The target is a lactoylglutathione lyase family protein from Alphaproteobacteria.

Target sequence: MYSSRDFSFARNFVAIILLMIGSAASSQNAVYDIGNYVSDVEASQKFYTSVFGFEVVMSWNEMEVSEDGVDYKTIPHKGVYMRDVNGTHLEFIESGNPENYREVQEPINHFAIRVDDVELTIARAIEAGAKLAIPISHIRIGSLNVRSGFVFGPDGERIQLVEILAE

Starting minibinder sequence: MKKFDFAVEVFLRLHDKVSQNELFRFWELLTGEGTEAEAEDLEDTVEDLEEESGITDEELEEIKETVRELAEEEGIDVDV

Backbone model:
């Protein structure tokens, strides 16, 4: 009769090999967030935390943007960043004209993929037929410091590519 | 004026007057790759700004003039 330890050793050895192979072959690309526009950020925060138990990671009332990573401009930008148990985020950004929400058909605006190199990934996406939506810029928002650009996917879906800067 | 700086200026002027969807779409159309189809979308987006915002006539004309200049630099006809 096999012991649980004998089975565990064989599974652990295979799992370690697969993990090392997966690490060597895998991209670090991961869905990072889904970005949404909403009429009332506080109301959305209450809904998602109370119904789904999401954790609030941060909120903000401004962001800094720069084309070159040196000269930043501060713009008004109100939002909240929430996270599920797996570490995937929802981003909710408050619109400045709530009367338009009744006419907005698609409040889900984009999804973001975290990548190691946003310039290389945009170039790969364009080679694969994507169109550039927004060129790379530098964004500071809450505790995040990123380089970010957008492409349109094959069906026009808005994809943000995000390189999180270590600093 | 560079497209990035203009996109920021439009955002600063209109962030509390139009939806984020319209501002983000304007930013995309301004800074992305221009085509004939995208020129029509840019015209439509400028028209939506006119209809849905509290912009003054002077602010709107300034935006339109800059859009025309940037489109001409890319060889794109826009009717705004």
């Amino acid at each position: 009769m096999y012991s649980s330890r004998d089975f565990s050793f064989a599974r652990n050895f295979v799992a370690i090999i697969l993990l090392m192979i997966g690490s060597a072959a895998s991209s670090q690309n991961a869905v990072y967030d889904i970005g949404n526009y909403v009429s009332d950020v506080e109301a959305s925060q209450k809904f998602y935390t109370s119904v789904f138990g999401f954790e609030v990671v941060m909120s903000w009332n401004e962001m800094e943007v720069s084309e070159d990573g040196v000269d930043y401009k501060t713009i008004p930008h109100k939002g909240v960043y929430m996270r599920d148990v797996n570490g995937t985020h929802l981003e909710f950004i408050e619109s400045g004209n709530p009367e338009n929400y009744r006419e907005v058909q698609e409040p889900i605006n984009h999804f973001a993929i975290r990548v190691d190199d946003v310039e290389l990934t945009i170039a790969r996406a364009i080679e694969a037929g994507a169109k550039l939506a927004i060129p790379i810029s530098h964004i500071r928002i809450g505790s995040l410091n990123v380089r970010s650009g957008f492409v349109f996917g094959p069906d026009g879906e808005r994809i943000q590519l995000v390189e999180i800067l270590a600093e | 004026m560079k497209k990035f700086d203009f996109a920021v200026e439009v955002f600063l002027r209109l962030h509390d007057k139009v939806s984020q969807n319209e501002l983000f779409r304007f930013w995309e159309l301004l800074t992305g790759e221009g085509t004939e189809a995208e020129a029509e979308d840019l015209e439509d987006t400028v028209e939506d700004l006119e209809e849905e915002s509290g912009i003054t006539d002077e602010e709107l004309e300034e935006i339109k003039e800059t859009v025309r200049e940037l489109a001409e630099e890319e060889g794109i006809d826009v009717d705004v």

All structures and outcomes described here are computational predictions, and none has been measured.

## Round 1: binder Phe4

Here the mutation of phenylalanine 4 to methionine sharply lowers predicted binding. Phe4, in the binder's first helix, rests against Val65, Ser66 and Glu67 of the target. With methionine, the binder can no longer be placed reliably, suggesting that a flexible hydrophobic chain cannot replace the broad, rigid ring. The starting design is retained.

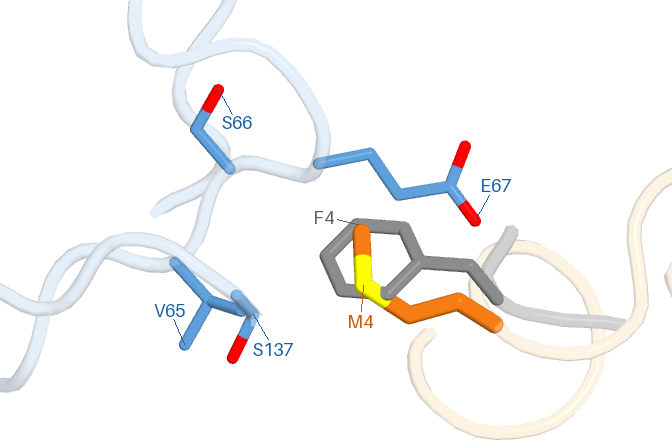
Phenylalanine 4 to methionine beside target Val65, Ser66, Glu67 and Ser137, with the old side chain gray, the new one orange and target residues blue. These views use one predicted model apiece and draw its polar contacts as dashes; a bond that most other predictions lack is treated as absent in the text.

## Round 2: binder Glu28

In comparison to the starting design, the binder carrying glutamate 28 to glutamine shows a loss of predicted affinity. Glu28, in the second helix, lies against target Ile134 and Phe152 and forms a salt bridge with target Arg158. Glutamine preserves the shape but removes the charge, and its binding position is uncertain. The charge pair probably matters, and glutamate stays.

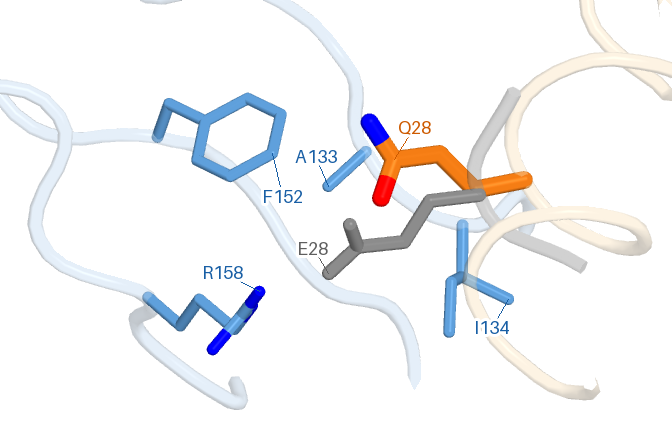
Glutamate 28 to glutamine, with target Ala133, Ile134, Phe152 and Arg158.

## Round 3: binder Asp5

Swapped into the starting design, the aspartate 5 to tyrosine mutation is predicted to impair binding. Asp5, in the first helix, forms a salt bridge with target Lys73, whereas tyrosine only leans against that lysine. Binder Lys2 also loses its salt bridge to target Glu67, which gains a backbone hydrogen bond with binder Met1. The new contacts apparently do not repay two lost charge pairs, and the mutation is dropped.

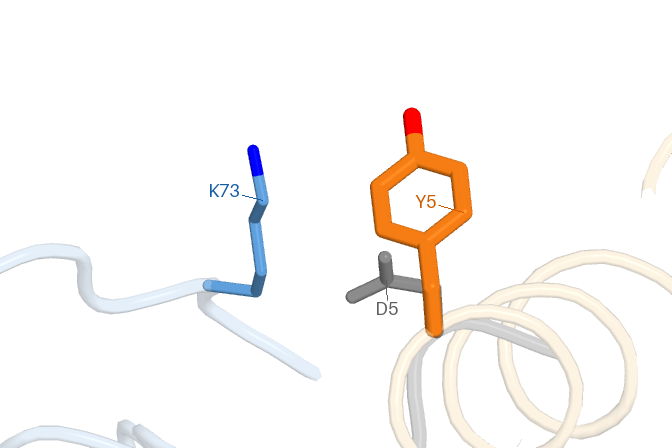
Aspartate 5 to tyrosine, with target Lys73.

## Round 4: binder Asn21

With asparagine 21 to tyrosine, the binder likely ranks above the starting design. Asn21, in the second helix, contacts target Tyr37. Tyrosine keeps this contact, reaches target Val104 and adds a backbone hydrogen bond to target Ser95. Nearby, binder Gln20 gains target Glu94 and binder Glu28 gains target Ala133, while binder Phe24 leaves target Asn109 and Glu28 packs less against target Arg158. The larger ring plausibly fills this site better. This becomes the best design so far.

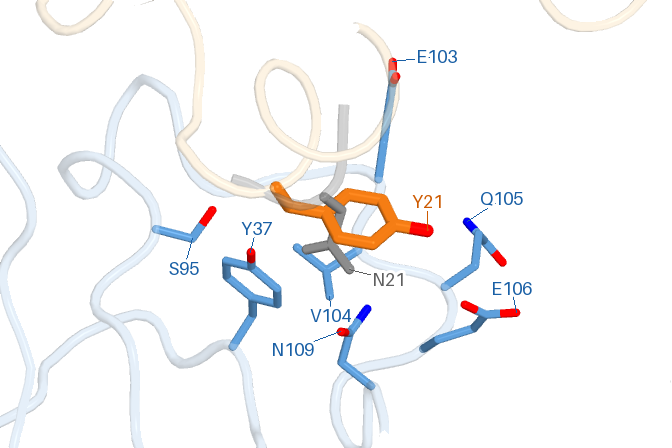
Asparagine 21 to tyrosine, among target residues including Tyr37, Ser95 and Val104.

## Round 5: binder Glu28

Here glutamate 28 to leucine greatly lowers predicted binding. Leucine still touches target Ile134 but gives up target Ala133, Phe152 and the salt bridge to Arg158. Binder Tyr21 and Phe24 also lose contact with target Val104 and Ile134, respectively. Together with the glutamine result, this suggests that the position needs a negative charge despite its hydrophobic neighbors. Glu28 remains.

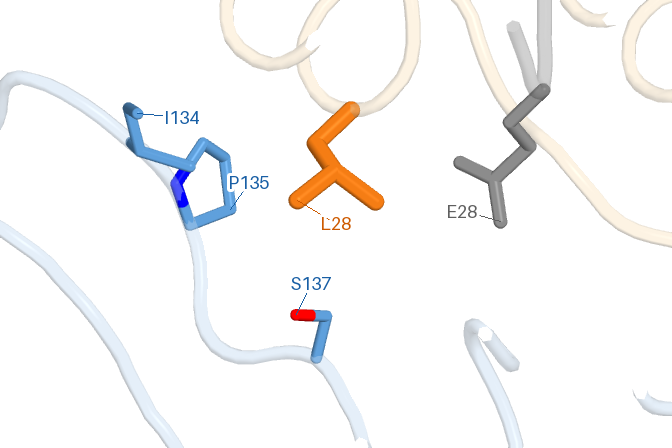
Glutamate 28 to leucine, with the old binder laid onto the new pose near target Ile134, Pro135 and Ser137.

## Round 6: binder Phe4

In comparison to the best design so far, the binder carrying phenylalanine 4 to glutamate shows a large loss of predicted affinity. The ring that covers target Val65, Ser66 and Glu67 is gone, and no dependable arrangement of the complex emerges. Repulsion from Glu67 could contribute, but neutral methionine also fares badly, so the missing ring is the simpler explanation. The mutation is discarded.

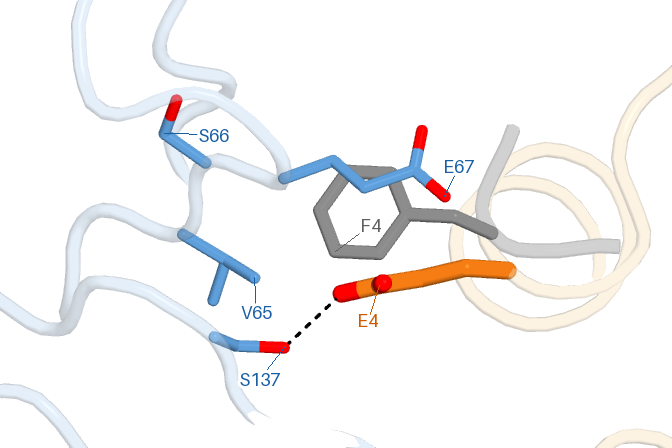
Phenylalanine 4 to glutamate, with target Val65, Ser66, Glu67 and Ser137.

## Round 7: binder Tyr21

Swapped into the best design so far, tyrosine 21 to phenylalanine leaves predicted binding about the same. Phenylalanine retains the packing against target Tyr37 and Val104 and the backbone hydrogen bond to target Ser95, while binder Gly32 gains a main-chain hydrogen bond with target Ala133. The benefit at position 21 therefore seems to come from the ring, with the hydroxyl dispensable. Tyr21 is kept.

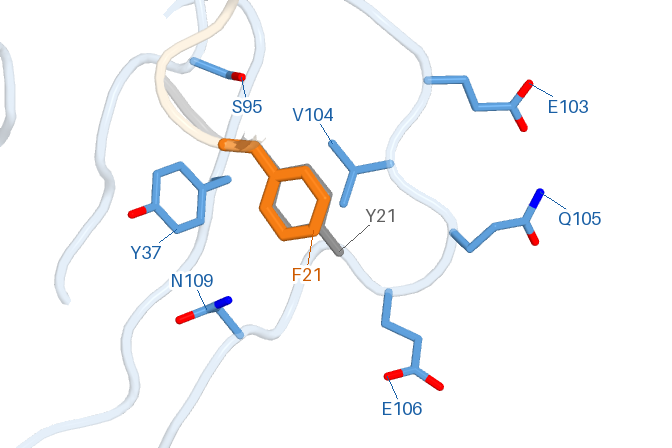
Tyrosine 21 to phenylalanine, among target residues including Tyr37, Ser95 and Val104.

## Round 8: binder Phe24

With phenylalanine 24 to leucine, the binder likely ranks below the best design so far. From the second helix, Phe24 spans target Tyr37, Ile134, Phe150 and Arg158. Leucine reaches only Tyr37, and binder Tyr21 loses its hydrogen bond to target Ser95. The smaller side chain appears unable to cover this wide surface, so phenylalanine stays.

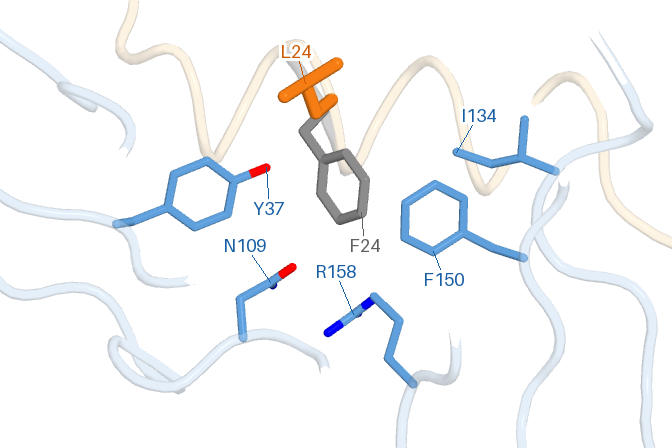
Phenylalanine 24 to leucine, with target Tyr37, Asn109, Ile134, Phe150 and Arg158.

## Round 9: binder Lys17

Here lysine 17 to histidine raises predicted binding. Lys17, in the loop between the first two helices, only grazes target Asn100, and histidine makes no lasting contact with the target. Binder Phe11 gains target Pro76, but binder Phe24 loses target Phe150, and binder Glu33 loses both its packing and its main-chain hydrogen bond with target Leu132. These contacts do not explain the gain. His17 is carried forward with Tyr21 as the best design so far.

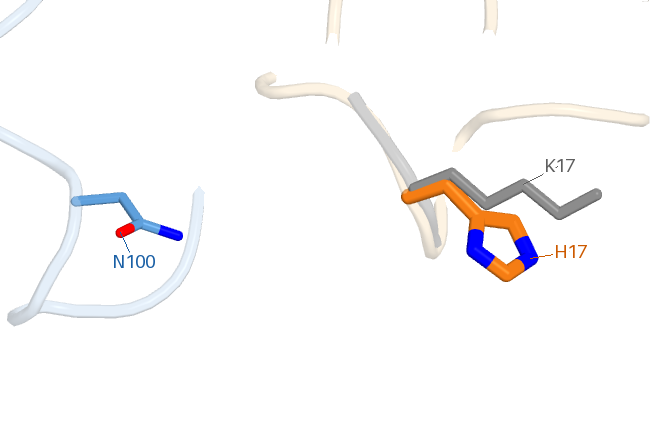
Lysine 17 to histidine, with target Asn100.

## Round 10: binder Gln20

In comparison to the best design so far, the binder carrying glutamine 20 to tyrosine shows a steep loss of predicted affinity. Gln20, early in the second helix, fits against target Tyr37, Glu94 and Ser95, and its main chain hydrogen-bonds to that of Ser95. Tyrosine instead lies against target His77, Ser95 and Gly96, without that bond. Binder Phe24 loses target Tyr37, Ile134 and Arg158, suggesting that a poor fit at position 20 unseats the helix. The mutation is dropped.

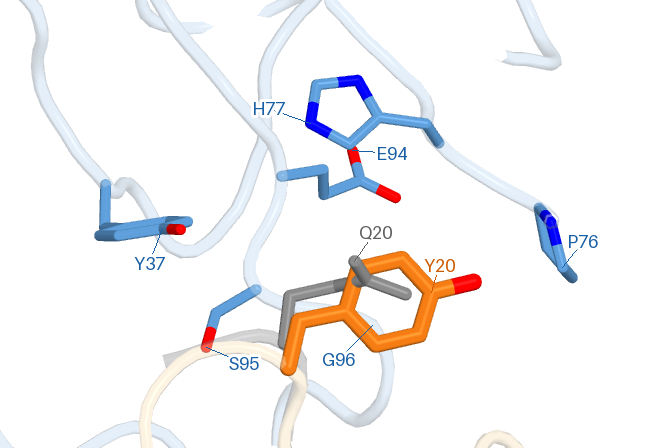
Glutamine 20 to tyrosine, with target Tyr37, Pro76, His77, Glu94, Ser95 and Gly96.

## Round 11: binder Glu22

Swapped into the best design so far, glutamate 22 to tryptophan is predicted to impair binding severely. Glu22, in the second helix, has no consistent partner on the target. Tryptophan merely brushes target Gln105, and the binder shifts position: its Gln20 loses target Glu94, and its Phe24 trades target Tyr37 and Arg158 for Met63. Added bulk at the edge of the interface may disturb established contacts while offering little in return. Glu22 is retained.

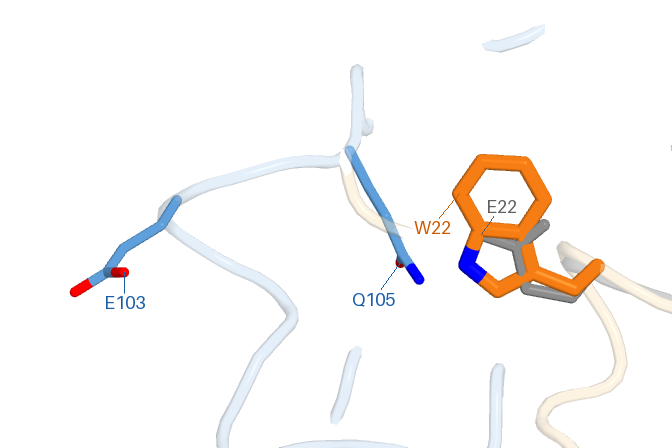
Glutamate 22 to tryptophan, with target Glu103 and Gln105.

## Round 12: binder Phe4

With phenylalanine 4 to arginine, the binder likely ranks far below the best design so far. Arginine could in principle pair with target Glu67, yet the prediction does not settle on a trustworthy complex. Neutral, acidic and basic replacements all fare badly, which points to the ring's packing on target Val65, Ser66 and Glu67 as the requirement. Phe4 stays.

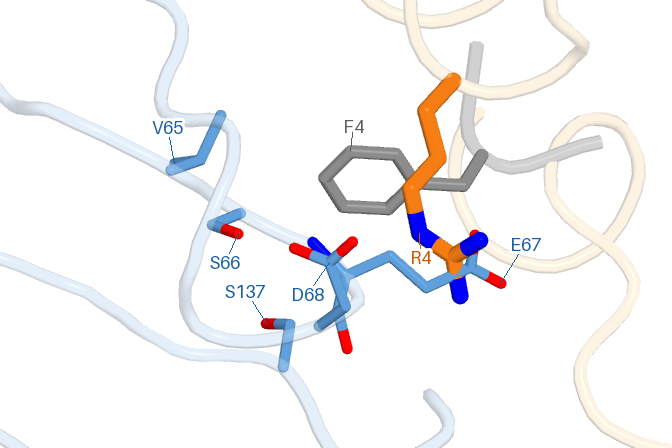
Phenylalanine 4 to arginine, with the variant laid onto the earlier pose beside target Val65, Ser66, Glu67, Asp68 and Ser137.

## Round 13: binder Gln20

Here glutamine 20 to lysine lowers predicted binding. Lysine makes only glancing contact with target Tyr37, Pro76, Glu94 and Ser95, forms no salt bridge with Glu94, and lacks the main-chain hydrogen bond to Ser95. Binder Phe24 moves from target Ile134 and Arg158 to Met63 and His77. As with tyrosine, losing glutamine's close fit seems to displace this neighboring ring. The mutation is not kept.

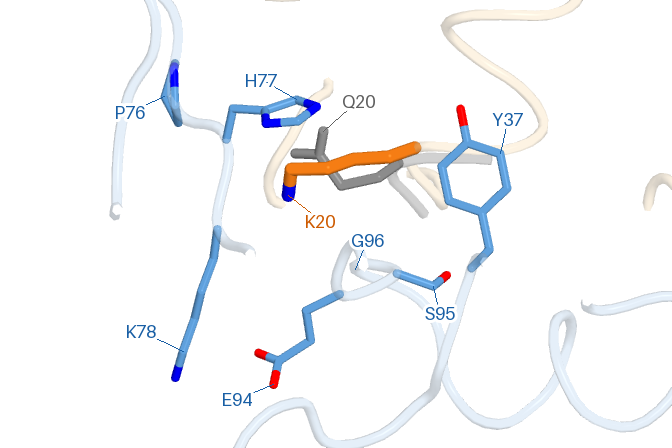
Glutamine 20 to lysine, among target residues including Tyr37, Pro76, Glu94 and Ser95.

## Round 14: binder Thr31

In comparison to the best design so far, the binder carrying threonine 31 to aspartate shows a large loss of predicted affinity. Thr31, late in the second helix, sits against target Pro135, a contact aspartate does not maintain. Binder Gln20 loses target Glu94, and binder Phe24 exchanges target Tyr37 and Ile134 for Met63 and His77. The nonpolar proline ring probably suits threonine's methyl group better than a carboxylate. Thr31 remains.

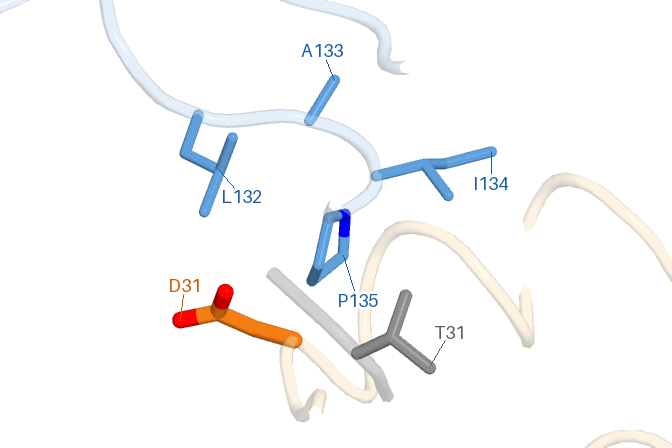
Threonine 31 to aspartate, with target Leu132, Ala133, Ile134 and Pro135.

## Round 15: binder Val8

Swapped into the best design so far, valine 8 to aspartate is expected to impair binding strongly. Val8, in the first helix, packs against target Lys73. Although aspartate complements the lysine's charge, the variant's placement on the target is unreliable. Valine probably engages the hydrocarbon stem of the lysine, where a carboxylate would be costly to bury, and aspartate also tends to destabilize helices. The mutation is discarded.

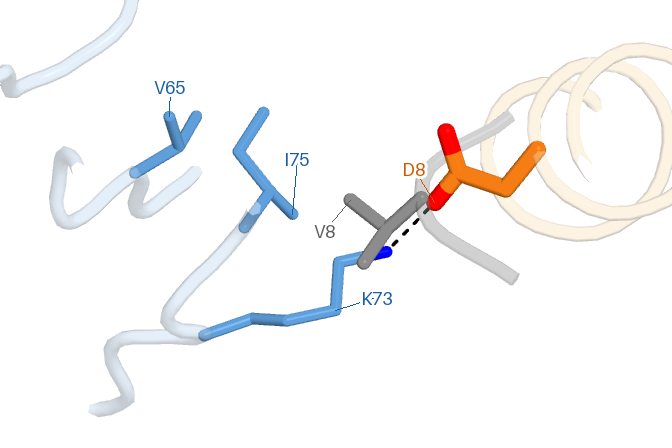
Valine 8 to aspartate, with target Val65, Lys73 and Ile75.

## Round 16: binder Gly32

With glycine 32 to leucine, the binder likely ranks well below the best design so far. Gly32, at the end of the second helix, lightly touches target Leu132 and Ala133, whereas leucine holds no stable contact. So small a change in contacts hardly explains the loss, though glycine may permit a close approach or a backbone turn that leucine resists. Gly32 is kept.

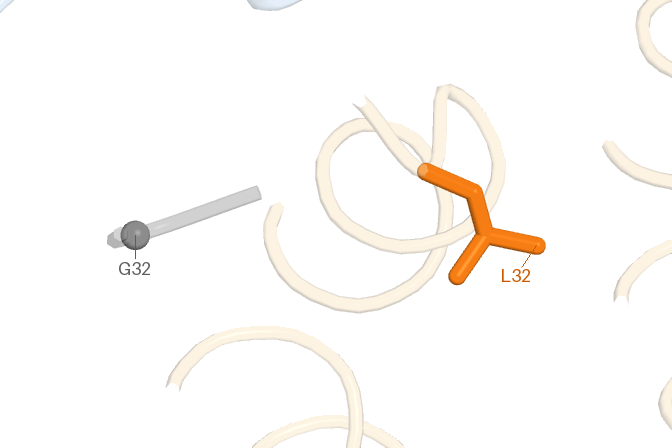
Glycine 32 to leucine, with the old binder laid onto the new pose and no target residue near enough to draw.

## The final design and the target's preferences

The best design overall carries asparagine 21 to tyrosine and lysine 17 to histidine. It is predicted to bind far better than the starting design, with a confidently modelled interface.

Final sequence: MKKFDFAVEVFLRLHDHVSQYELFRFWELLTGEGTEAEAEDLEDTVEDLEEESGITDEELEEIKETVRELAEEEGIDVDV

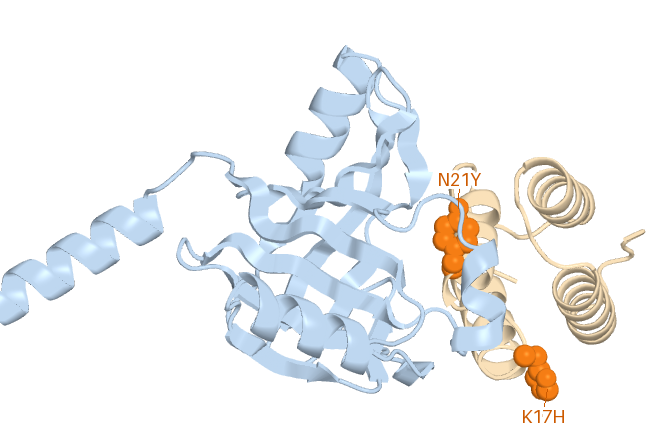
The whole final complex, with the target pale blue, the binder pale orange and the side chains that differ from the start as orange spheres.

Along the binder's first helix, the predictions favor phenylalanine at position 4 over target Val65, Ser66 and Glu67, and nonpolar valine at position 8 against target Lys73. They prefer aspartate to tyrosine at position 5, although its salt bridge is not evident in the final model. Binder Lys2 pairs with target Glu67, and binder Phe11, Leu12 and His15 cover target Ile75 and Pro76, but these four positions are untested. In the loop, histidine is favored over lysine at position 17 for reasons that remain unclear.

Along the second helix, the predictions favor glutamine at position 20 beside target Ser95, tyrosine or phenylalanine at 21 against target Tyr37, and phenylalanine at 24 across target Tyr37, Ile134 and Arg158. They also favor negatively charged glutamate at 28 for target Arg158, threonine at 31 against target Pro135, and glycine at 32. They disfavor removing the rings at binder positions 4 and 24, neutralizing 28, placing an acid at 8 or 31, and adding bulk at 20, 22 or 32.